Working through a computed minibinder against a heme-binding protein, one mutant at a time

The target is a heme-binding protein from Pseudomonadota (the sequence may be one domain of it), and the binder is a 79-residue helical minibinder. Here are the two chains.

Target: MTNKLKQFAIGVSTLSLWALSTPAFAQDFPTQKVLPLELSTQAAMAAIKKCHDDGFKVSVAIVDQSGLLKVQLKADGAGPHTLDSSRRKAYTANSLRDSTHKYAVLVTQKPELQSLTRLNENILLLGGGFPIKIGGEVVGGIGVGGAPGIEFDEVCASAALKVLKADDKFEKK
Starting binder: SREERYERMKRYMREVSDEMDGMNNAEQVKAMAEVIERLKARLKEVKEDKDLDEEEREFEAENVERLIYSTEQSMLEYQ

Folding the sequences together gives this model.
């Protein structure tokens, strides 16, 4: 009877369609905010200007979330060593997700953490570095070097964070 | 206040920066070491100053201690 074969074929087709309709387990890939170049350049210049107005000549570096240099500026008369130091402060703050000063203090208080100073050649645990946080997300880092005190480097970095509309409420002692 | 302490520190360190203007890195490190020694002498003077009351003495000592620390940290940048 052709109807029994048709019902059997329908049953096999519905099992095949039923098996194909089983939802696959999928995960969305994570996304991340990207620092825009133009705003980052304006922020870096704001840090240069803040330090200049305070009487200090500095270098400023901004790195992206991967720790790669995005912007670096050296004020006229800033020491050449501040190119390396500002970049490494920015890298460190992005990588460790907190101020470089906080980690410098932490390593002093907990000698078992001394290995943090030597994780790789880009780490520098000196004040003047902040993570760039946008809506709670670390999207990069900033570093300032060359003022005759880490507190003054940090004030200049904070001026850049304000331009970026980033979190700038780090402990100031 | 914290703001008064910051402005006092900034004024002093601007003078230090002006002294170092035009120096090479080795000269700047030496100048910073000399500043640290001056600040240590000032810290001793503040701690022994009987004309300051205890609150004033603690405030000024803290200001000088912060300048010493800040200058020491800046010297590490030259390494």

The site mixes several kinds of surface. The target offers a helix end and loop with K50, D53, D54, G55, F56 and K57, a helical patch with H81, S85, K89 and H101, the loop residues L126 and G127, a glycine-rich stretch from G145 to G149, and then a helix starting with I150, E151, F152, D153 and V155. So there are greasy spots (F56, F152, P148, L126), charges of both signs, and exposed backbone.

The binder covers this mostly with helix 1 and helix 3. In helix 1, Y6 and M13 lie against F152, K10 pairs with D54, and R14 hydrogen-bonds to the backbone of D53 and D54. In helix 3, S74 reaches the backbone of A147 and G149, while E77 forms a salt bridge with K89. Between them, D21 pairs with K57.

The structures here are models, and every change in binding is a structure prediction model's own estimate; nothing has been tested in the lab. Each mutant is built on the reference, meaning the best design so far, which at first is the starting binder.

The first mutant is Y6E+M13L+Q73R. In the reference, the binder's Y6 packs against F152 and V155, M13 sits among F56, P148 and F152, and Q73 rests on I150. The model says Y6E+M13L+Q73R greatly weakens the interface with the target, so the reference stays. It doesn't settle on a trustworthy placement for the mutant, so there are no new contacts to read. A likely factor is the negative charge of E6 facing a greasy patch, though the three substitutions can't be separated.

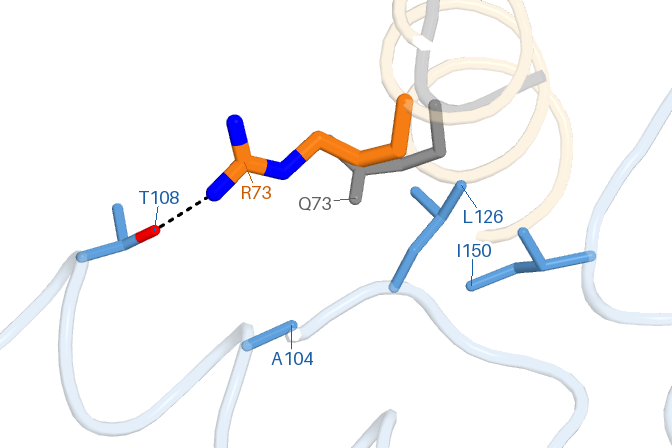
Q73R in close-up, with the old side chain in gray, the new one in orange and target residues A104, T108, L126 and I150 in blue. In every panel, a dashed line is a polar contact in that particular model; the description keeps to bonds found in a majority of the models.

Next is E77Q, a single substitution. E77 is busy: it has a salt bridge with K89, hydrogen bonds to S85 and to the backbone of G146, and packing against H81, S85 and G145. It also sits near D153, a like charge. E77Q, compared with the reference, is predicted to reduce affinity for the target, and it is dropped. Q77 still hydrogen-bonds to S85 and K89 and now touches L126, but it loses H81, G145 and the G146 backbone. Glutamine is neutral, so the lost charge attraction to K89 probably matters more than the relief from D153.

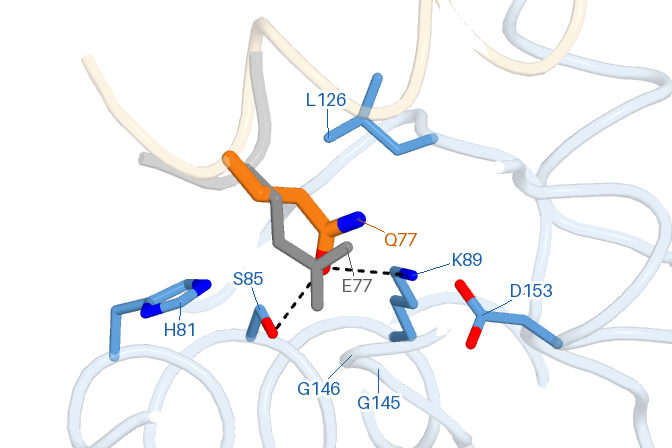
E77Q in close-up, with target residues H81, S85, K89, L126, G145, G146 and D153.

Then comes Y6V+N25H+R66N. Y6 covers F152 and V155, N25 only grazes P80 and H81, and R66 forms a salt bridge with E151 while lying against K173. The Y6V+N25H+R66N combination compromises predicted affinity for the target, and the reference is unchanged. H25 does gain packing and a hydrogen bond with H81, but V6 has no lasting contact and N66 merely brushes E151 and K173. K10 also loses its packing on F56 and F152, and Y69 its hydrogen bond to H101. Plausibly, valine is too small and asparagine lacks the charge to replace what was there, but the shares are unknown.

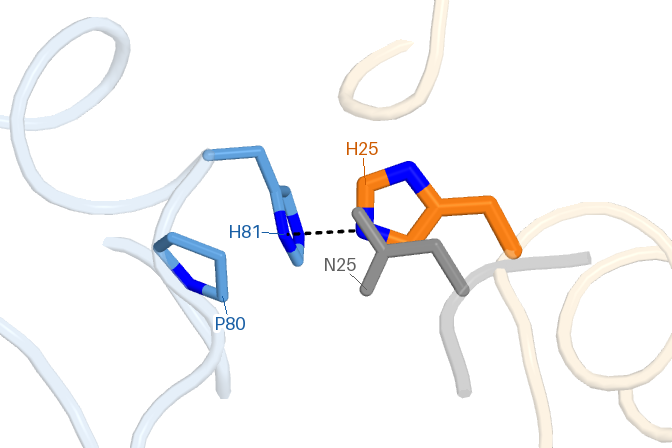
N25H in close-up, with target residues P80 and H81.

M9F is another single substitution in helix 1, where M9 packs on the target's E151. M9F improves predicted binding, and it becomes the new reference. F9 now packs on F152 instead of E151. Around it, M32 picks up P148 and S70 gains hydrogen bonds at I150 and E151, while Y6 lets go of F152 and V155 and K10 of F56. An aromatic ring next to the target's own phenylalanine is a sensible match, and that may be why the trade pays.

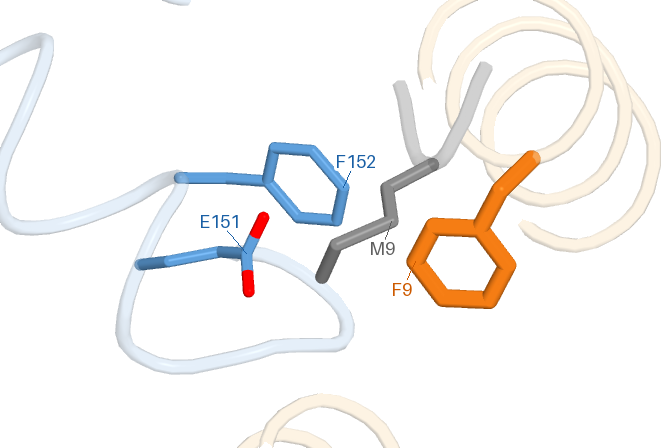
M9F in close-up, with target residues E151 and F152.

Back to helix 3 with Y69R+T71R+L76G. In the reference, Y69 packs on H101 and I150, T71 only skims P148 and G149, and L76 covers L126. The model says Y69R+T71R+L76G weakens the interface with the target by a wide margin, so none of it is kept. The pose is too uncertain to give new contacts. Glycine has no side chain to cover L126, and two arginines add positive charge where there was none, so either change could hurt; this mutant can't say which does.

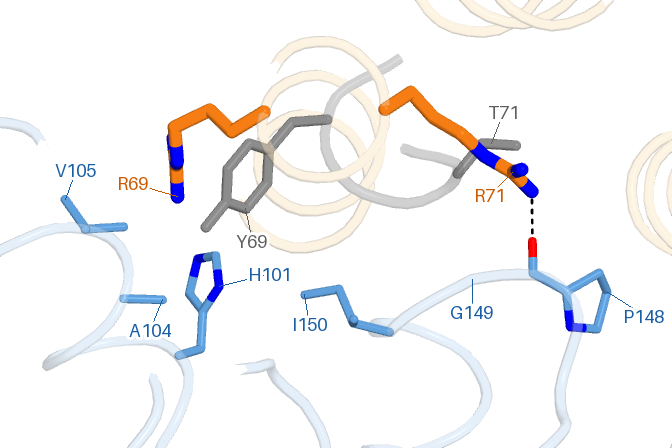
Y69R and T71R in close-up, with target residues H101, A104, V105, P148, G149 and I150.

T71V tests position 71 alone, where threonine makes only slight contact with P148 and G149. T71V, compared with the reference, is predicted to enhance affinity for the target, and it is carried forward alongside M9F. V71 itself makes the same light contact as before. The visible gains are elsewhere: Y6 packs on F152 again and K10 on F56. Swapping a hydroxyl for a nonpolar methyl may suit a spot beside a proline, but the contacts don't really explain the gain.

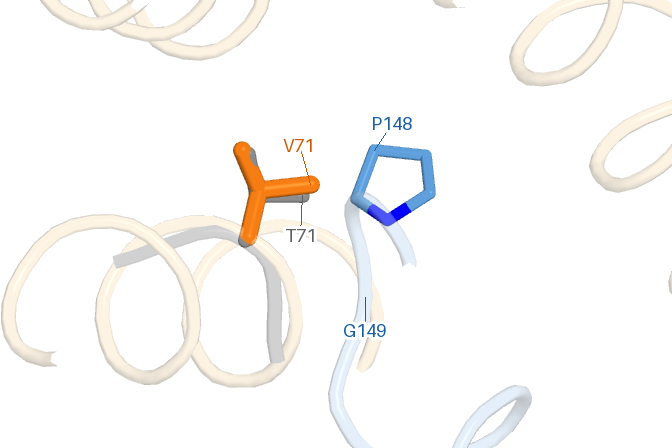
T71V in close-up, with target residues P148 and G149.

Now Y6W+D53S+E72K. Y6 lies against E151 and F152, while the binder's D53 (in a loop) and E72 (in helix 3) have no steady contact with the target. The Y6W+D53S+E72K combination spares predicted affinity for the target, landing about level with the reference, which stays as it was. W6 packs on the same two residues as the tyrosine did, S53 and K72 still touch nothing, and R66 adds some packing on E151. One aromatic replacing another, plus two swaps away from the target, would fit a near-neutral result.

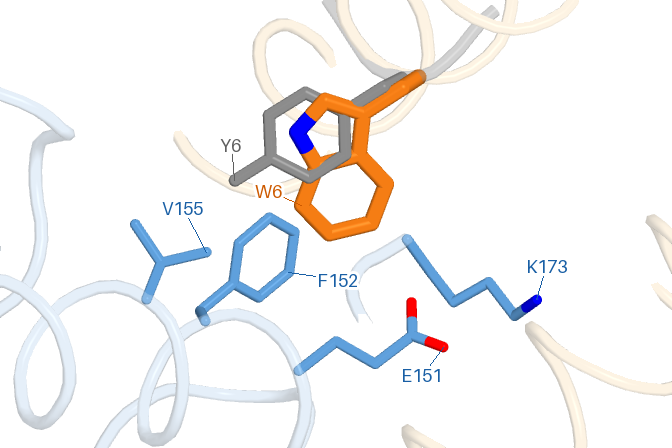
Y6W in close-up, with target residues E151, F152, V155 and K173.

Y6W comes back in different company as Y6W+A61V+Y69D. Y6 packs on E151 and F152, A61 has no steady target contact, and Y69 packs on H101 and I150. Y6W+A61V+Y69D improves predicted binding, and all three substitutions join the reference. W6 keeps the tyrosine's contacts, V61 still touches nothing on the target, and D69 replaces packing with a hydrogen bond to H101. R66 and S70 now pack on E151, and Q73 on L126. The polar partner for H101 is a reasonable candidate for the gain, especially as Y6W was part of a near-neutral mutant, but no variant isolates it.

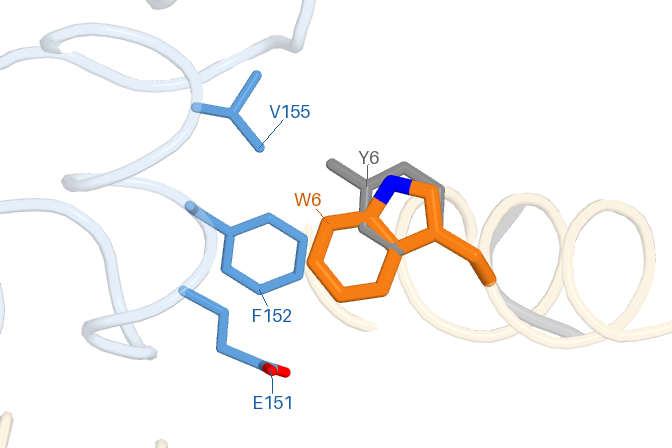
Y6W in close-up, with target residues E151, F152 and V155.

K10Y replaces a lysine that has a salt bridge with D54, packs along D54, F56 and F152, and sits near the like charge of K50. The model says K10Y severely weakens the interface with the target, so K10 stays. Y10 keeps the packing on all three residues and hydrogen-bonds to D54. What's missing is the positive charge, which suggests that the attraction to D54 is worth more than relief from K50.

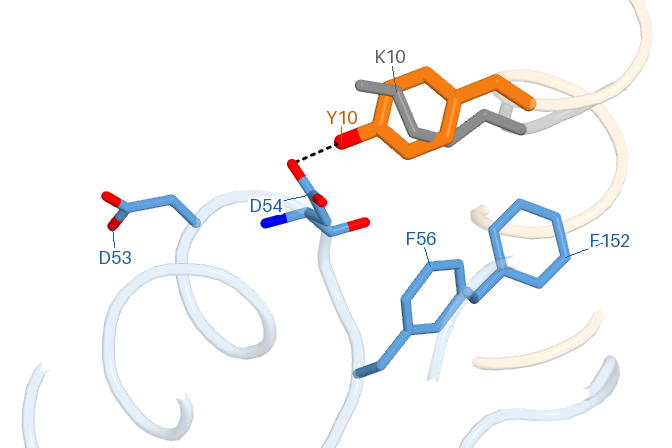
K10Y in close-up, with target residues D53, D54, F56 and F152.

S74N looks like a modest change. S74 packs on P148 and G149, and its side chain hydrogen-bonds to the backbone of A147, G149 and I150. S74N, compared with the reference, is predicted to reduce affinity for the target sharply, and it is rejected. N74 still packs on P148 and G149, but its backbone partners are now A147 and P148, and M32 loses its packing on P148. Asparagine is bulkier than serine, so it may simply not fit as well in this close-packed stretch.

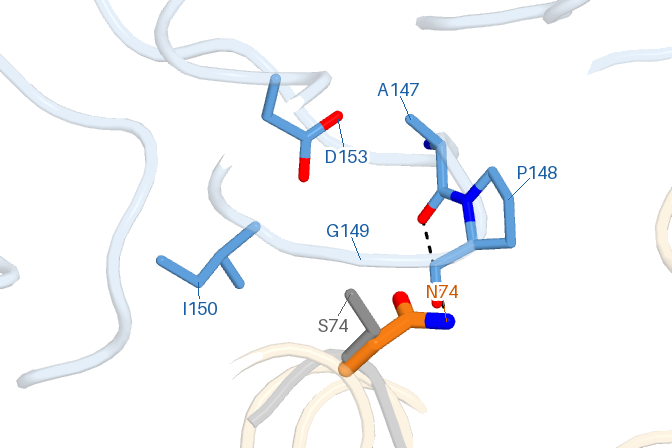
S74N in close-up, with target residues A147, P148, G149, I150 and D153.

D69R+S70A+Y78E hits three helix 3 contacts. D69 hydrogen-bonds to H101, S70 bonds to I150 and E151 and packs on E151, and Y78 packs on H81. The D69R+S70A+Y78E combination strongly compromises predicted affinity for the target, and the reference holds. Again there is no reliable pose to describe. Alanine can't make the side-chain hydrogen bonds that S70 makes, and that could be part of the loss, but the other two swaps are just as open to suspicion.

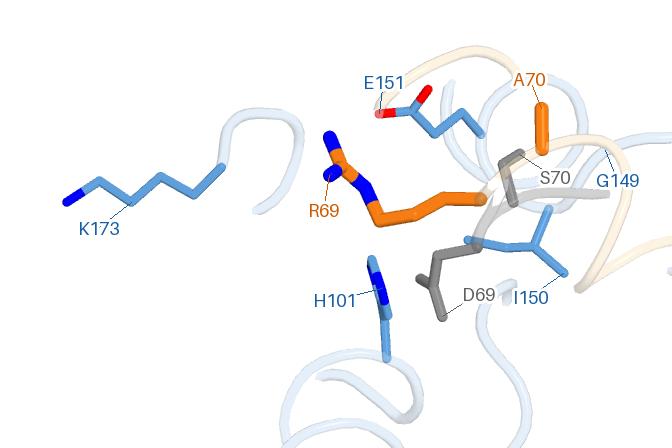
S70A and D69R in close-up, laid onto the earlier design's pose, with target residues H101, G149, I150, E151 and K173.

F9L goes back to position 9, where F9 packs on F152. F9L weakens predicted binding, and F9 is kept. L9 still packs on F152, W6 gains V155, and R66 shifts its packing from E151 to K173. Leucine is greasy but not aromatic, so the ring itself seems to be what F152 favors, in line with the M9F result.

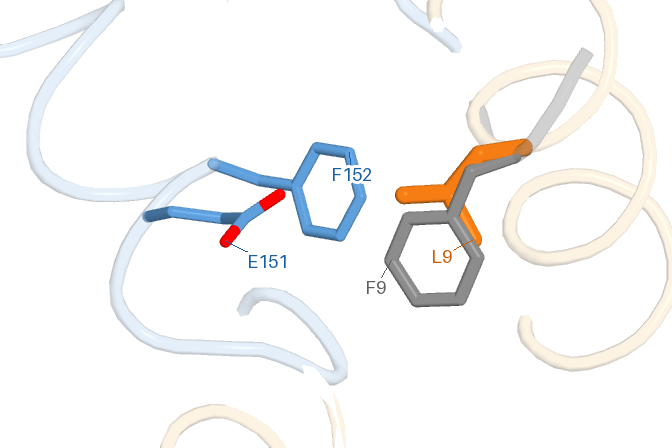
F9L in close-up, with target residues E151 and F152.

E54D changes a helix 3 residue with no steady contact with the target. The model says E54D leaves the interface with the target intact, about level with the reference, and the reference isn't updated. D54 on the binder (not to be confused with the target's D54) touches nothing either. The charge is the same and the site is out of reach, so little change is expected.

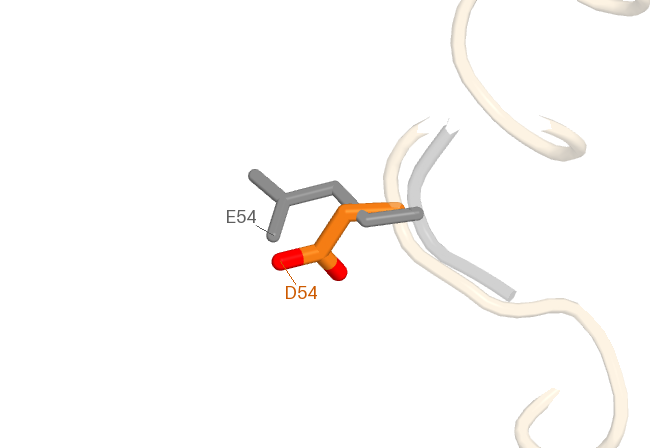
E54D in close-up, with no target residue near enough to be drawn.

R14K+S17D+S74N brings S74N back with two helix 1 changes. R14 hydrogen-bonds to the backbone of D54 and packs on G55, S17 packs on F56, and S74 has the backbone contacts described above. R14K+S17D+S74N, compared with the reference, is predicted to reduce affinity for the target by a large amount, so it is discarded. K14 keeps G55 but loses the D54 backbone, D17 moves from F56 to P148, and N74 behaves as it did alone. M13 and M32 also lose packing, on F56 and P148. Since S74N does major damage by itself, it may account for much of this, leaving R14K and S17D unresolved.

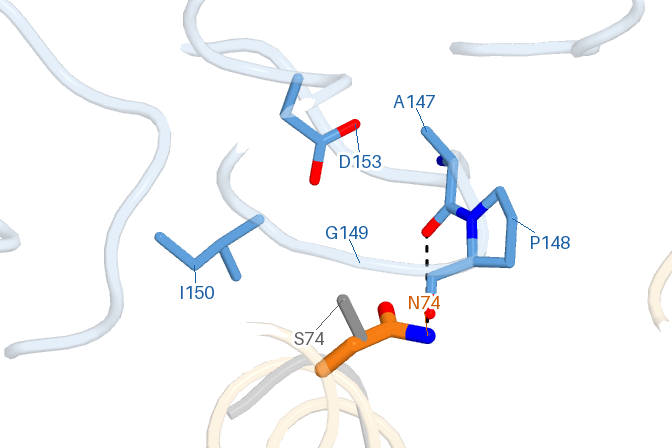
S74N in close-up, with target residues A147, P148, G149, I150 and D153.

D53S now stands alone, at a loop position on the binder that makes no steady target contact. The D53S mutation spares predicted affinity for the target; it ranks about the same, and D53 remains in the reference. S53 touches nothing on the target either. Losing a charge out here seems to cost little, probably because no partner is nearby.

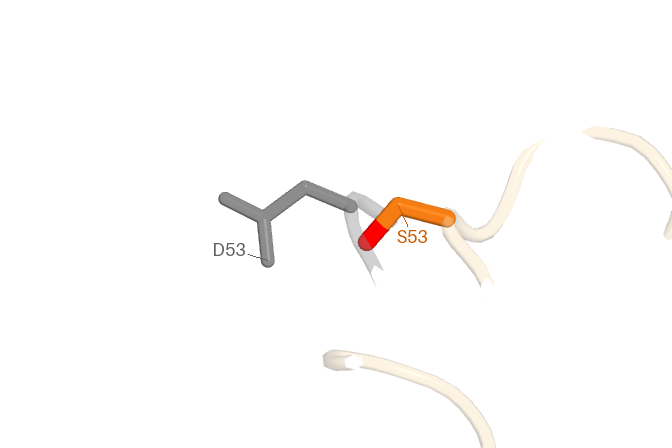
D53S in close-up, with no target residue near enough to be drawn.

R14D+E77L+Y78F changes R14, with its D54 backbone bond and G55 packing, E77, with its K89 salt bridge and its contacts at S85, G145 and G146, and Y78, which packs on H81. R14D+E77L+Y78F drastically weakens predicted binding, and the reference stands. The model gives no dependable pose. Leucine can't pair with K89, and the milder E77Q already costs affinity, so E77L is a likely contributor, though not a proven one.

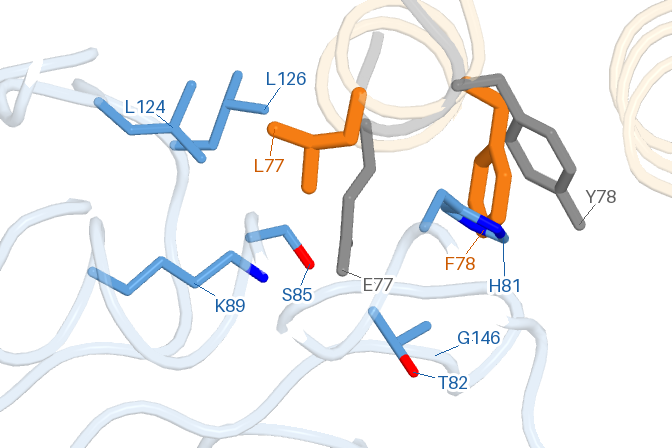
E77L and Y78F in close-up, laid onto the earlier design's pose, with target residues H81, T82, S85, K89, L124, L126 and G146.

That leaves the reference with Y6W, M9F, A61V, Y69D and T71V as the best design of the set. It is predicted to bind far better than the starting binder, with a confidently modelled interface.

Final binder: SREERWERFKRYMREVSDEMDGMNNAEQVKAMAEVIERLKARLKEVKEDKDLDEEEREFEVENVERLIDSVEQSMLEYQ

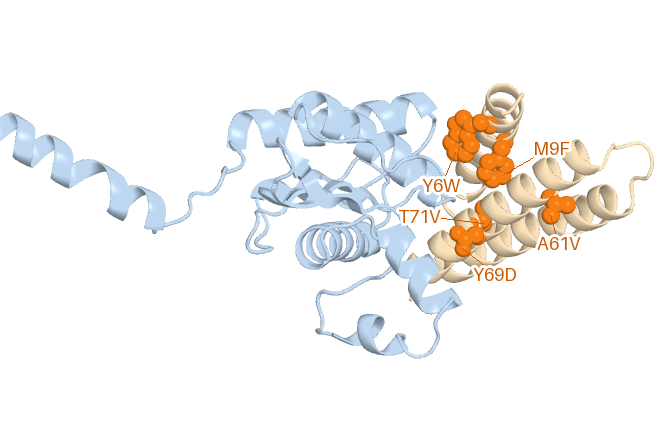
The whole final complex, with the target in pale blue, the binder in pale orange and the side chains that differ from the start as orange spheres.

So what does this target want, going by the predictions? Against F152 they favor aromatics from helix 1. Phenylalanine at 9 beats both methionine and leucine, and at 6 either tyrosine or tryptophan seems to serve, while valine and glutamate appear only in mutants that lose. Facing D54, position 10 wants a positive charge as well as packing, since tyrosine keeps the packing and still fails.

On helix 3, position 74 wants a small serine that can bond to the glycine-rich backbone; asparagine is costly. Position 77 wants a full negative charge for K89, because even neutral glutamine loses. Valine is better than threonine at 71, for reasons the contacts don't show. Aspartate at 69 looks promising opposite H101, with the caveat that it arrived with two other changes.

R14, S70, L76 and Y78 all make sensible contacts and are best left alone, but they were changed only in combinations, so their individual worth is open. The binder's D53 and E54 tolerate the swaps tried and offer little to gain. Above all, the predictions advise against giving up a charge that has a partner, or crowding the glycine-rich loop.